# Reshaping a minibinder against a phage terminase small subunit

The target was a P27-family phage terminase small subunit from Ligilactobacillus, or possibly one domain of it. Such proteins help phages package their DNA.

Target sequence: MAGRNMKLTRDPNARSEYKKNTERLDKFQKGMQELQKSPNKNFKGTKAAYIYKQLVTELREQGFVKQLDMHLVNVLAMQIDIYYQAYRDIVEHGIQDAIFKPITDPVTGEIIDEVFQGYKANPAVNTLNMATNQIKTISDKLGLTPTSRASMLANIKTDDDDEPSLGDLLNKGGAF

Starting minibinder, 79 residues: SAEEAEEVVELLMQSAGLMKYAVKNNQPKNEELREKFKDAMDRFLDLAEAVDFESEEEIEEVLSAFDDLMSAFYELMSS

Structure prediction before any mutation:
Amino acid sequence: MAGRNMKLTRDPNARSEYKKNTERLDKFQKGMQELQKSPNKNFKGTKAAYIYKQLVTELREQGFVKQLDMHLVNVLAMQIDIYYQAYRDIVEHGIQDAIFKPITDPVTGEIIDEVFQGYKANPAVNTLNMATNQIKTISDKLGLTPTSRASMLANIKTDDDDEPSLGDLLNKGGAF
Amino acid sequence: SAEEAEEVVELLMQSAGLMKYAVKNNQPKNEELREKFKDAMDRFLDLAEAVDFESEEEIEEVLSAFDDLMSAFYELMSS
């Protein structure tokens, strides 16, 4: 049973269990390198790189995640980017399309009616669900409490100021 | 630990599956970049399937292959 998610906190008023967990992690991580501020160079110029920079600011402040966790943080940044791409697709195209079959006049060839055939789901809905699950699983693996996760996600936004924050989207969806 | 490495690789494989799903549904047209992505995916999956979780060298190779896969994914999806 590897990789139990433990709850961590810097709040001096938090439960003793959470403070003890944090103390154990600090002892384990003593001497480890801090997370690099720049994303992996292979991502330079991508939206995931932009998200990574925002995550690093919050993660460094909390001190729970070190350079050895960098690969998980890169994946988290990628999943957040994919989440937003799926979100935008759903906003633009909806969650499903009605499919109709045209009825033509056999003499003129003109369309004279349509018959409802059902719905076709937007694949972005499944993409959104998969990304949400990955974000949750990786956040848990990094040791973030619900409070720490909410703070981190509230500070993550895209380069489009009109879009809701990830924290807002996930809270309204009940995922967190 | 070997258990932690196994969990990380599992998460990477799930993320690779999501990338493959996104490419399939987006249908990017650049044939060279599609082939590059496919080659990077095949290499990552081959390494992840064969990895010895007690070998730091093999784990690092899997992680490096995943970074190459992510890079190929973004290059393809932005084409």
């Amino acid at each position: 049973m590897a990789g139990r998610n433990m709850k961590l906190t810097r709040d001096p008023n938090a439960r003793s269990e959470y403070k003890k967990n944090t103390e154990r992690l600090d002892k384990f991580q003593k001497g480890m390198q801090e997370l690099q501020k720049s994303p992996n160079k292979n991502f330079k110029g991508t939206k995931a790189a932009y998200i990574y920079k925002q995550l690093v600011t919050e993660l460094r402040e909390q001190g729970f995640v070190k350079q050895l966790d960098m690969h998980l943080v890169n994946v988290l940044a990628m999943q957040i980017d994919i989440y937003y791409q799926a979100y935008r697709d759903i906003v633009e195209h909806g969650i499903q399309d009605a499919i109709f079959k045209p009825i033509t006049d056999p003499v003129t060839g003109e369309i004279i009616d349509e018959v409802f055939q059902g719905y076709k789901a937007n694949p972005a809905v499944n993409t959104l669900n998969m990304a949400t699950n990955q974000i949750k699983t990786i956040s848990d693996k990094l040791g973030l409490t619900p409070t720490s996760r909410a703070s981190m996600l509230a500070n993550i936004k895209t380069d489009d100021d009109d879009e809701p924050s990830l924290g807002d989207l996930l809270n309204k969806g009940g995922a967190f | 630990s070997a258990e932690e490495a196994e969990e990380v690789v599992e998460l990477l494989m799930q993320s690779a599956g999501l990338m493959k799903y996104a490419v399939k549904n987006n249908q990017p047209k650049n044939e060279e970049l599609r082939e590059k992505f496919k080659d990077a995916m095949d290499r990552f999956l081959d390494l992840a399937e064969a990895v010895d979780f007690e070998s730091e060298e093999e784990i690092e190779e899997v992680l490096s292959a995943f970074d190459d896969l992510m890079s190929a994914f973004y290059e393809l999806m932005s084409s």

The site was mostly helical. Binder helix 1 ran along the target's Pro123 to Lys141 stretch, helix 3 reached the region around its Phe43, and both met its His71 to Ile82 stretch. All structures and outcomes here were computed, with no affinity ever measured. Each mutant was made from, and compared with, the best design so far, called the current lead.

## 1. Binder positions 8, 11 and 67

With alanine in place of Val8, methionine in place of Leu11 and serine in place of Asp67, predicted binding was severely impaired. On helix 1, Val8 had rested against the target's Leu72 and Leu11 against its Thr137, while Asp67 on helix 3 only grazed the target. The mutant could not be placed reliably. Disturbed hydrophobic packing may have been responsible, and the starting design remained the lead.

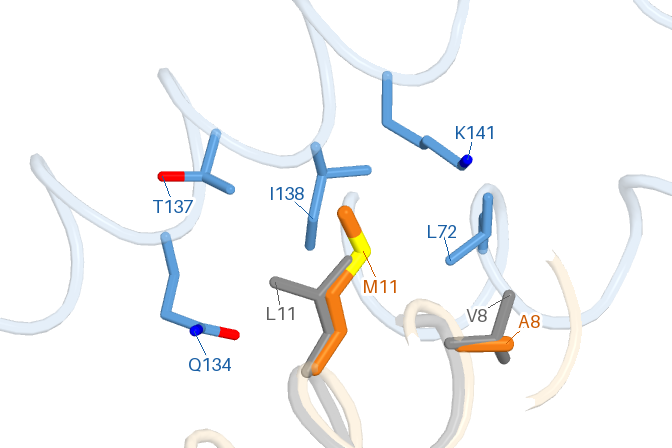
Met11 and Ala8, laid onto the earlier pose near target Leu72 and Thr137, with old side chains gray, new ones orange and target residues blue. The close-ups each come from a single predicted structure, whose polar contacts are dashed; a bond that most other predictions lack is treated as absent in the text.

## 2. Binder positions 70 and 74

The mutant with phenylalanine in place of Met70 and methionine in place of Tyr74 was predicted to lose much of its affinity. Met70 had lain against the target's Phe43 and Met78, and Tyr74 had hydrogen-bonded to its Asp81. No dependable arrangement emerged. Methionine lacks tyrosine's hydroxyl, and a rigid ring may have fitted poorly at position 70.

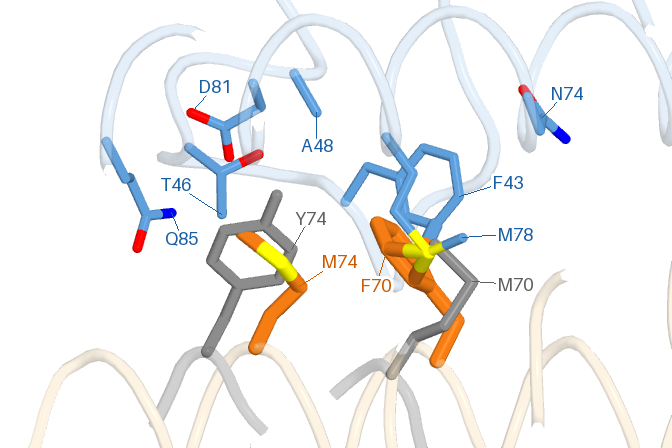
Met74 and Phe70 near target Phe43, Met78 and Asp81.

## 3. Binder positions 14 and 66

Carrying isoleucine in place of Gln14 and serine in place of Phe66, the modelled complex appeared far less stable than the current lead. Gln14 had hydrogen-bonded to the target's Gln134, and Phe66 had covered its Val75. Isoleucine's side chain cannot hydrogen-bond and serine buries little surface, so either swap could explain why the binder's position became uncertain.

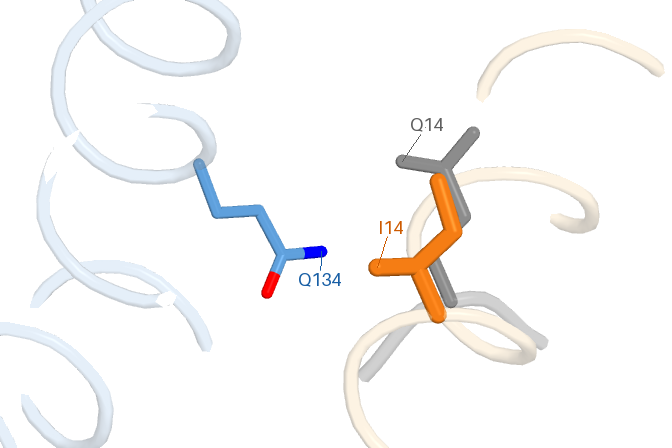
Isoleucine in place of Gln14, near target Gln134.

## 4. Binder positions 14 and 63

Modelling suggested that threonine in place of Gln14, with glycine in place of Leu63, greatly hindered recognition. No trustworthy complex formed. Threonine is polar but may have been too short to reach the target's Gln134. Glycine removed the side chain that had leaned on the target's His71, and it also tends to loosen helices.

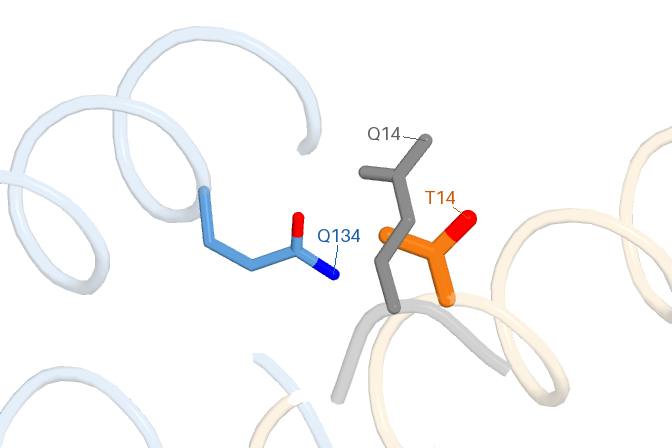
Threonine in place of Gln14, near target Gln134.

## 5. Binder positions 21 and 66

Phenylalanine in place of Tyr21 and valine in place of Phe66 made the binder less sticky in the prediction. Phe21 still touched the target's Asn126 and Met130, but lost tyrosine's hydrogen bond to Asn126 and its contact with Thr127. Val66 no longer held the target's Val75. A new hydrogen bond from binder Glu7 to target Asn5 apparently did not compensate.

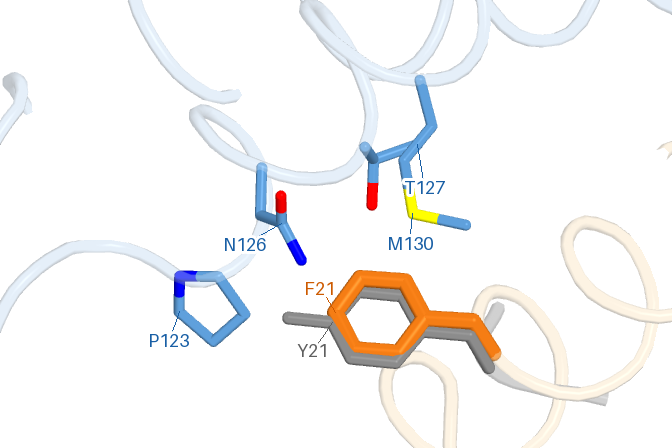
Phenylalanine in place of Tyr21, near target Asn126, Thr127 and Met130.

## 6. Binder positions 7 and 63

Alanine in place of Glu7, with phenylalanine in place of Leu63, appeared to compromise computed binding badly. Alanine could not keep Glu7's salt bridge to the target's Lys141, and phenylalanine put a larger ring where leucine had met the target's His71. With no credible complex to inspect, lost charge pairing could not be distinguished from crowding.

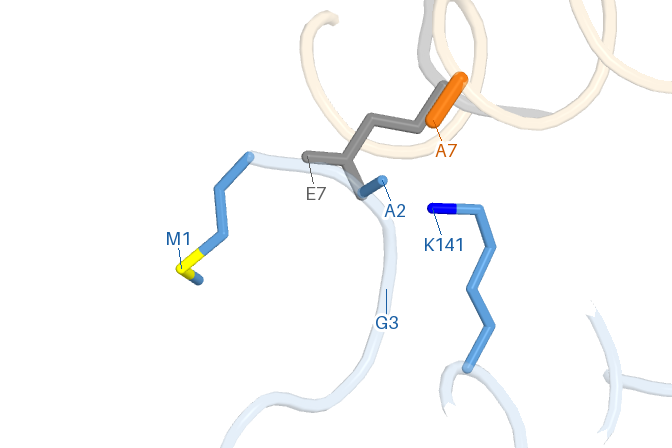
Alanine in place of Glu7, near target Ala2 and Lys141.

## 7. Binder positions 14 and 74

With arginine in place of Gln14 and phenylalanine in place of Tyr74, predicted binding fell sharply, and the binder found no settled position. Arginine put a long, charged side chain where a neutral amide had met the target's Gln134. Phenylalanine kept the ring but lacked the hydroxyl for the target's Asp81. Either change could have spoiled a polar pairing.

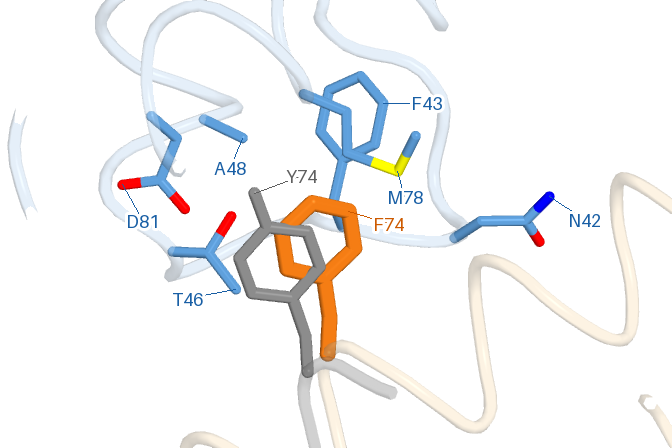
Phenylalanine in place of Tyr74, near target Thr46, Met78 and Asp81.

## 8. Binder positions 4 and 70

The mutant with isoleucine in place of both Glu4 and Met70 was expected to lose affinity heavily. Glu4 had only brushed the target's Lys141, whereas Met70 had lain against its Phe43 and Met78. These swaps removed a negative charge and shortened a flexible side chain, but the prediction was too uncertain to show which mattered.

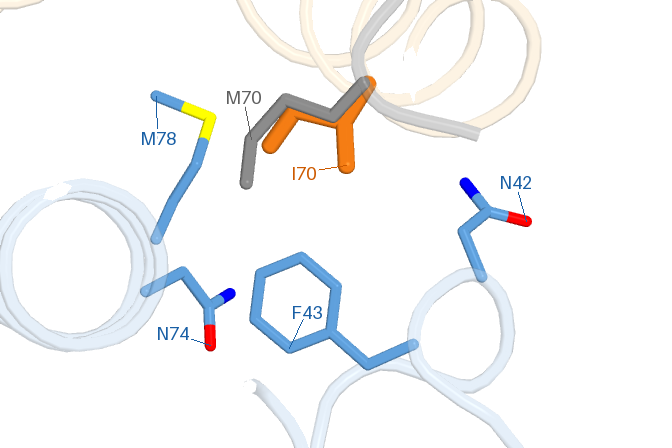
Isoleucine in place of Met70, near target Phe43 and Met78.

## 9. Binder positions 15 and 18

Carrying alanine in place of Ser15 and valine in place of Leu18, the modelled complex appeared more stable than the current lead. Ala15 gave up serine's hydrogen bonds to the target's Gln79 and Gln134, keeping only light contact. Val18 retained the target's Ile82 and Met130, lost Thr127 and Ala131, and gained Gln79.

The contacts did not readily explain the gain, though alanine favors helices and is easier to bury than serine. Both swaps were carried forward.

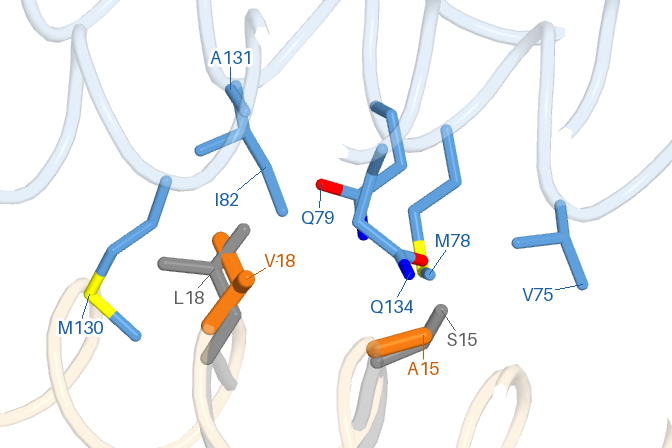
Val18 and Ala15 near target Gln79, Ile82, Met130 and Gln134.

## 10. Binder positions 7 and 71

Modelling suggested that threonine in place of both Glu7 and Ser71 left recognition about the same. Thr7 still touched the target's Lys141 without a salt bridge, while Thr71 turned a simple contact with the target's Asn42 into a hydrogen bond. The salt bridge thus seemed dispensable here, although the new bond may have offset its loss. Neither swap was kept.

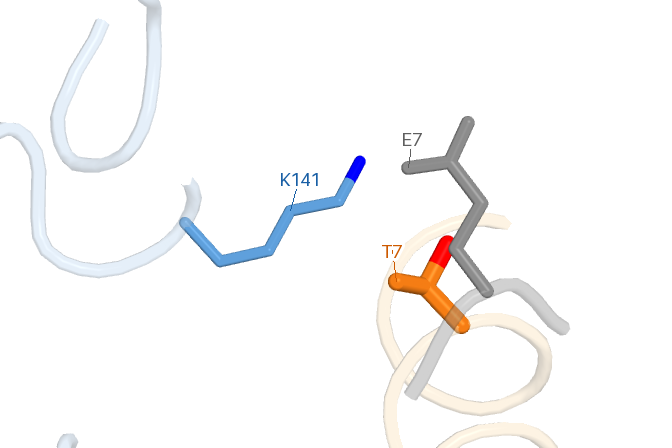
Threonine in place of Glu7, near target Lys141.

## 11. Binder positions 17 and 25

Valine in place of Gly17 and tryptophan in place of Asn25 left the binder about as sticky in the prediction. Val17 settled against the target's Met130. Trp25 traded a hydrogen bond to the target's Thr127 for one to its Asp89, and spread onto its Gln85, Ala86 and Ala124. Binder Glu4 also came near the target's like-charged Asp69, perhaps cancelling some benefit. The lead stayed unchanged.

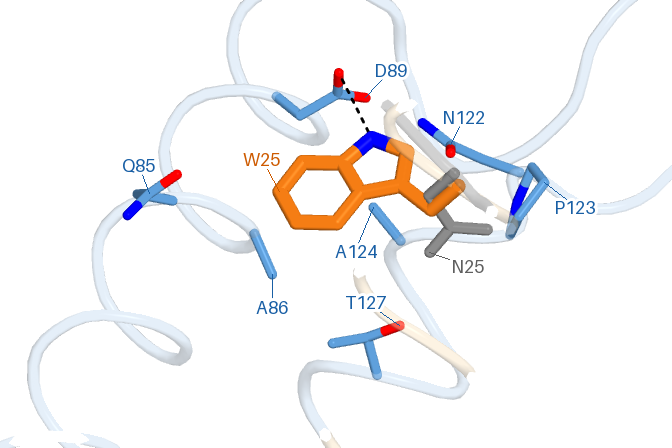
Tryptophan in place of Asn25, near target Gln85, Asp89, Pro123 and Thr127.

## 12. Binder positions 11 and 74

Tyrosine in place of Leu11, with glutamine in place of Tyr74, appeared to undermine computed binding severely, leaving no reliable fit. Leu11 had sat against the target's Thr137 and Lys141, where tyrosine may have been too bulky. Glutamine can hydrogen-bond, but lacks the ring that had lain among the target's Phe43, Thr46, Ala48 and Met78.

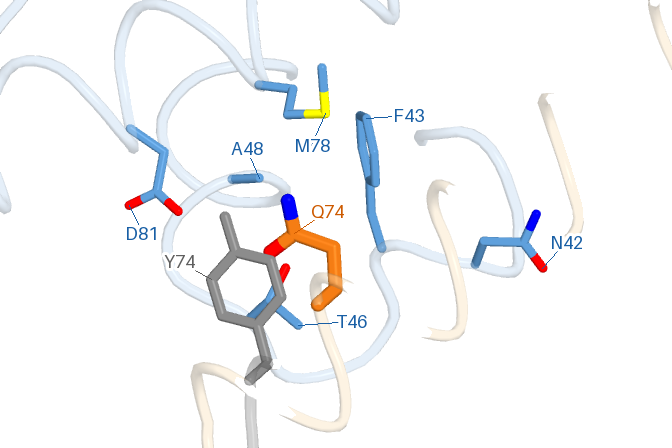
Glutamine in place of Tyr74, near target Phe43, Met78 and Asp81.

## 13. Binder positions 7 and 15

With tryptophan in place of Glu7 and histidine in place of Ala15, predicted binding was greatly impaired, and the binder could not be located with confidence. Tryptophan removed the charge paired with the target's Lys141. Ala15 had sat lightly among the target's Val75, Met78, Gln79 and Gln134, a space that may have been too tight for histidine.

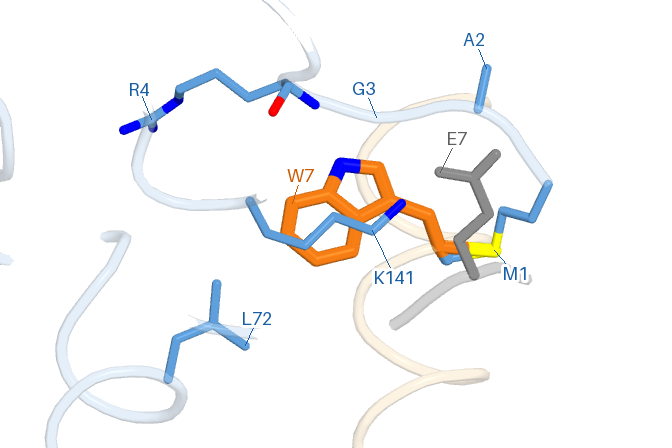
Tryptophan in place of Glu7, near target Leu72 and Lys141.

## 14. Binder positions 11, 14 and 73

The mutant with asparagine in place of Leu11, histidine in place of Gln14 and valine in place of Phe73 was predicted to lose a great deal of affinity. Its placement was unresolved. Asparagine made the contact with the target's Thr137 polar, histidine altered the partner of its Gln134, and valine offered less cover for its Ile82. Any of these could have contributed.

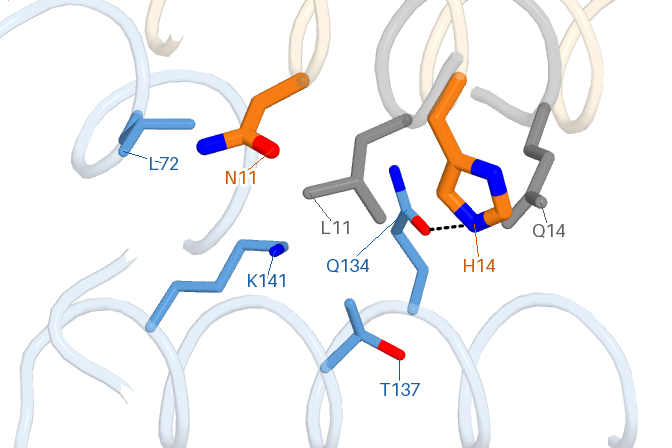
Asn11 and His14 near target Gln134, Thr137 and Lys141.

## 15. Binder positions 14 and 18

Carrying glutamate in place of Gln14 and proline in place of Val18, the modelled complex appeared less stable than the current lead. Glu14 lost the hydrogen bond to the target's Gln134, perhaps because its carboxylate cannot donate one. Pro18 kept valine's contacts but probably strained helix 1. New contacts from binder Leu11 and Leu12 to target Leu72 and Val75, respectively, did not rescue the mutant.

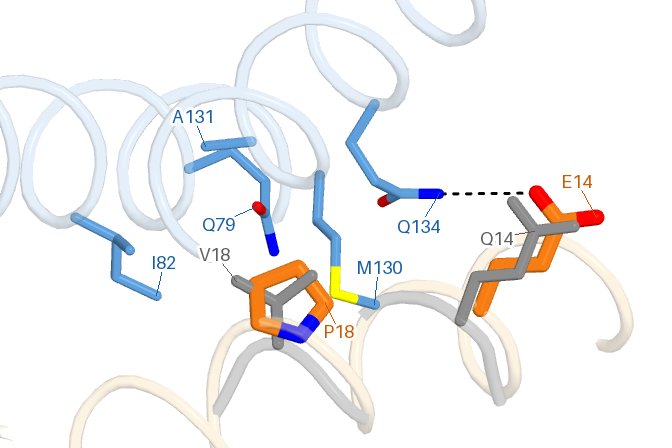
Pro18 and Glu14 near target Gln79, Ile82, Met130 and Gln134.

## 16. Binder positions 22 and 70

Modelling suggested that phenylalanine in place of Ala22, with isoleucine in place of Met70, enhanced recognition. Ala22 had scarcely reached the target's Ile82, whereas Phe22 covered it and extended to Gln85 and Thr127. Ile70 kept the target's Phe43 but lost Met78, and binder Ser71 gained a hydrogen bond to target Asn42.

The ring's added packing was a plausible, though not isolated, cause. This mutant became the lead, showing that Ile70, also present in mutant 8, could be tolerated.

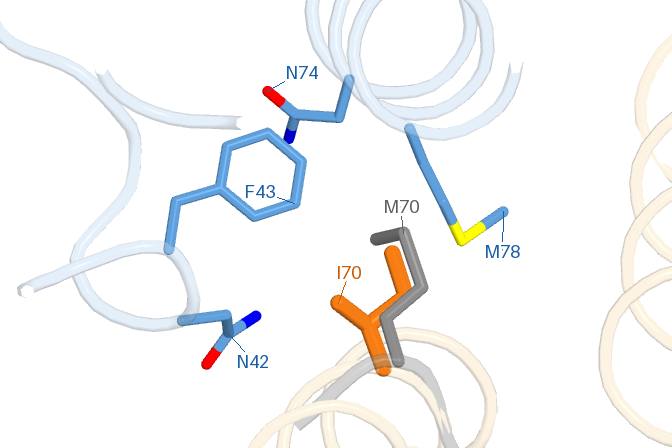
Isoleucine in place of Met70, near target Phe43 and Met78.

## 17. Binder positions 12, 18 and 70

Serine in place of Leu12, leucine in place of Val18 and methionine in place of Ile70 made the binder stickier in the prediction. Leu12 had only skimmed the target's Val75, whereas Ser12 hydrogen-bonded to its His71. Leu18 added the target's Ala131 and Gln134 to valine's contacts, and Met70 regained its Met78. Binder Gln14's hydrogen bond to target Gln134 became a backbone one.

Longer hydrophobic side chains and the new polar pairing may all have helped. All three swaps were carried forward, two of them restoring starting residues.

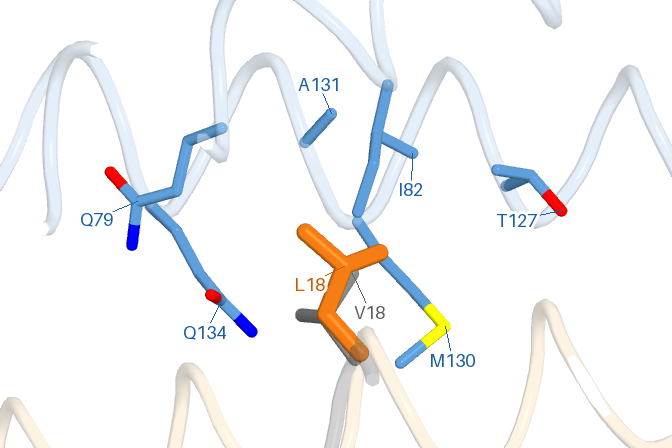
Leucine in place of Val18, near target Ile82, Met130, Ala131 and Gln134.

## 18. Binder positions 15 and 68

Glutamine in place of Ala15, with lysine in place of Asp68, appeared to compromise computed binding drastically, yielding no convincing complex. Glutamine, like histidine earlier, may have crowded the space beside the target's Met78 and Gln79. Asp68 had only grazed the target's Asn42, but its charge reversal could also have mattered. The lead stood.

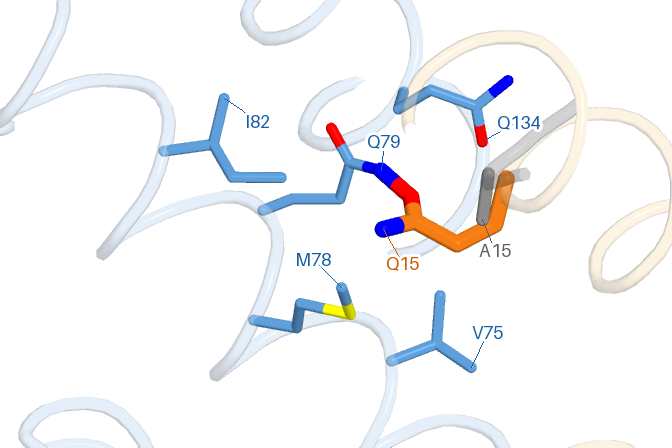
Glutamine in place of Ala15, near target Val75, Met78, Gln79 and Gln134.

## The final design

Mutant 17 was the overall best, with a confidently modelled interface and far better predicted binding than the start. Its net swaps were serine in place of Leu12, alanine in place of Ser15 and phenylalanine in place of Ala22.

Final sequence: SAEEAEEVVELSMQAAGLMKYFVKNNQPKNEELREKFKDAMDRFLDLAEAVDFESEEEIEEVLSAFDDLMSAFYELMSS

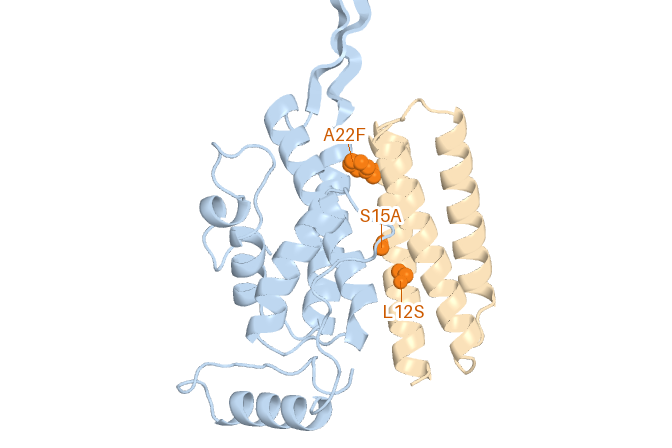
The final complex, with the target pale blue, the binder pale orange and side chains differing from the start as orange spheres.

## What the predictions favor

Every mutant combined swaps, so these preferences are inferences. On helix 1, the predictions favored aliphatic side chains at binder positions 8, 11 and 18, facing the target's Leu72, Thr137 and Met130, and an aromatic ring at 22 over its Ile82. They favored a small residue at 15, with Ser12, Gln14 and Tyr21 hydrogen-bonding to the target's His71, Gln134 and Asn126, respectively.

On helix 3, they favored hydrophobic cover from binder Leu63, Phe66, Met70 and Phe73 across the target's His71, Val75, Phe43, Met78 and Ile82. Binder Tyr74 supplied both a ring and a hydroxyl for the target's Asp81.

Binder positions 7, 17, 25 and 71 tolerated some change without predicted gain. The predictions argued against bulk at 15, proline or glycine swaps within the helices, shrinking Phe66, and replacing Leu11, Gln14 or Tyr74.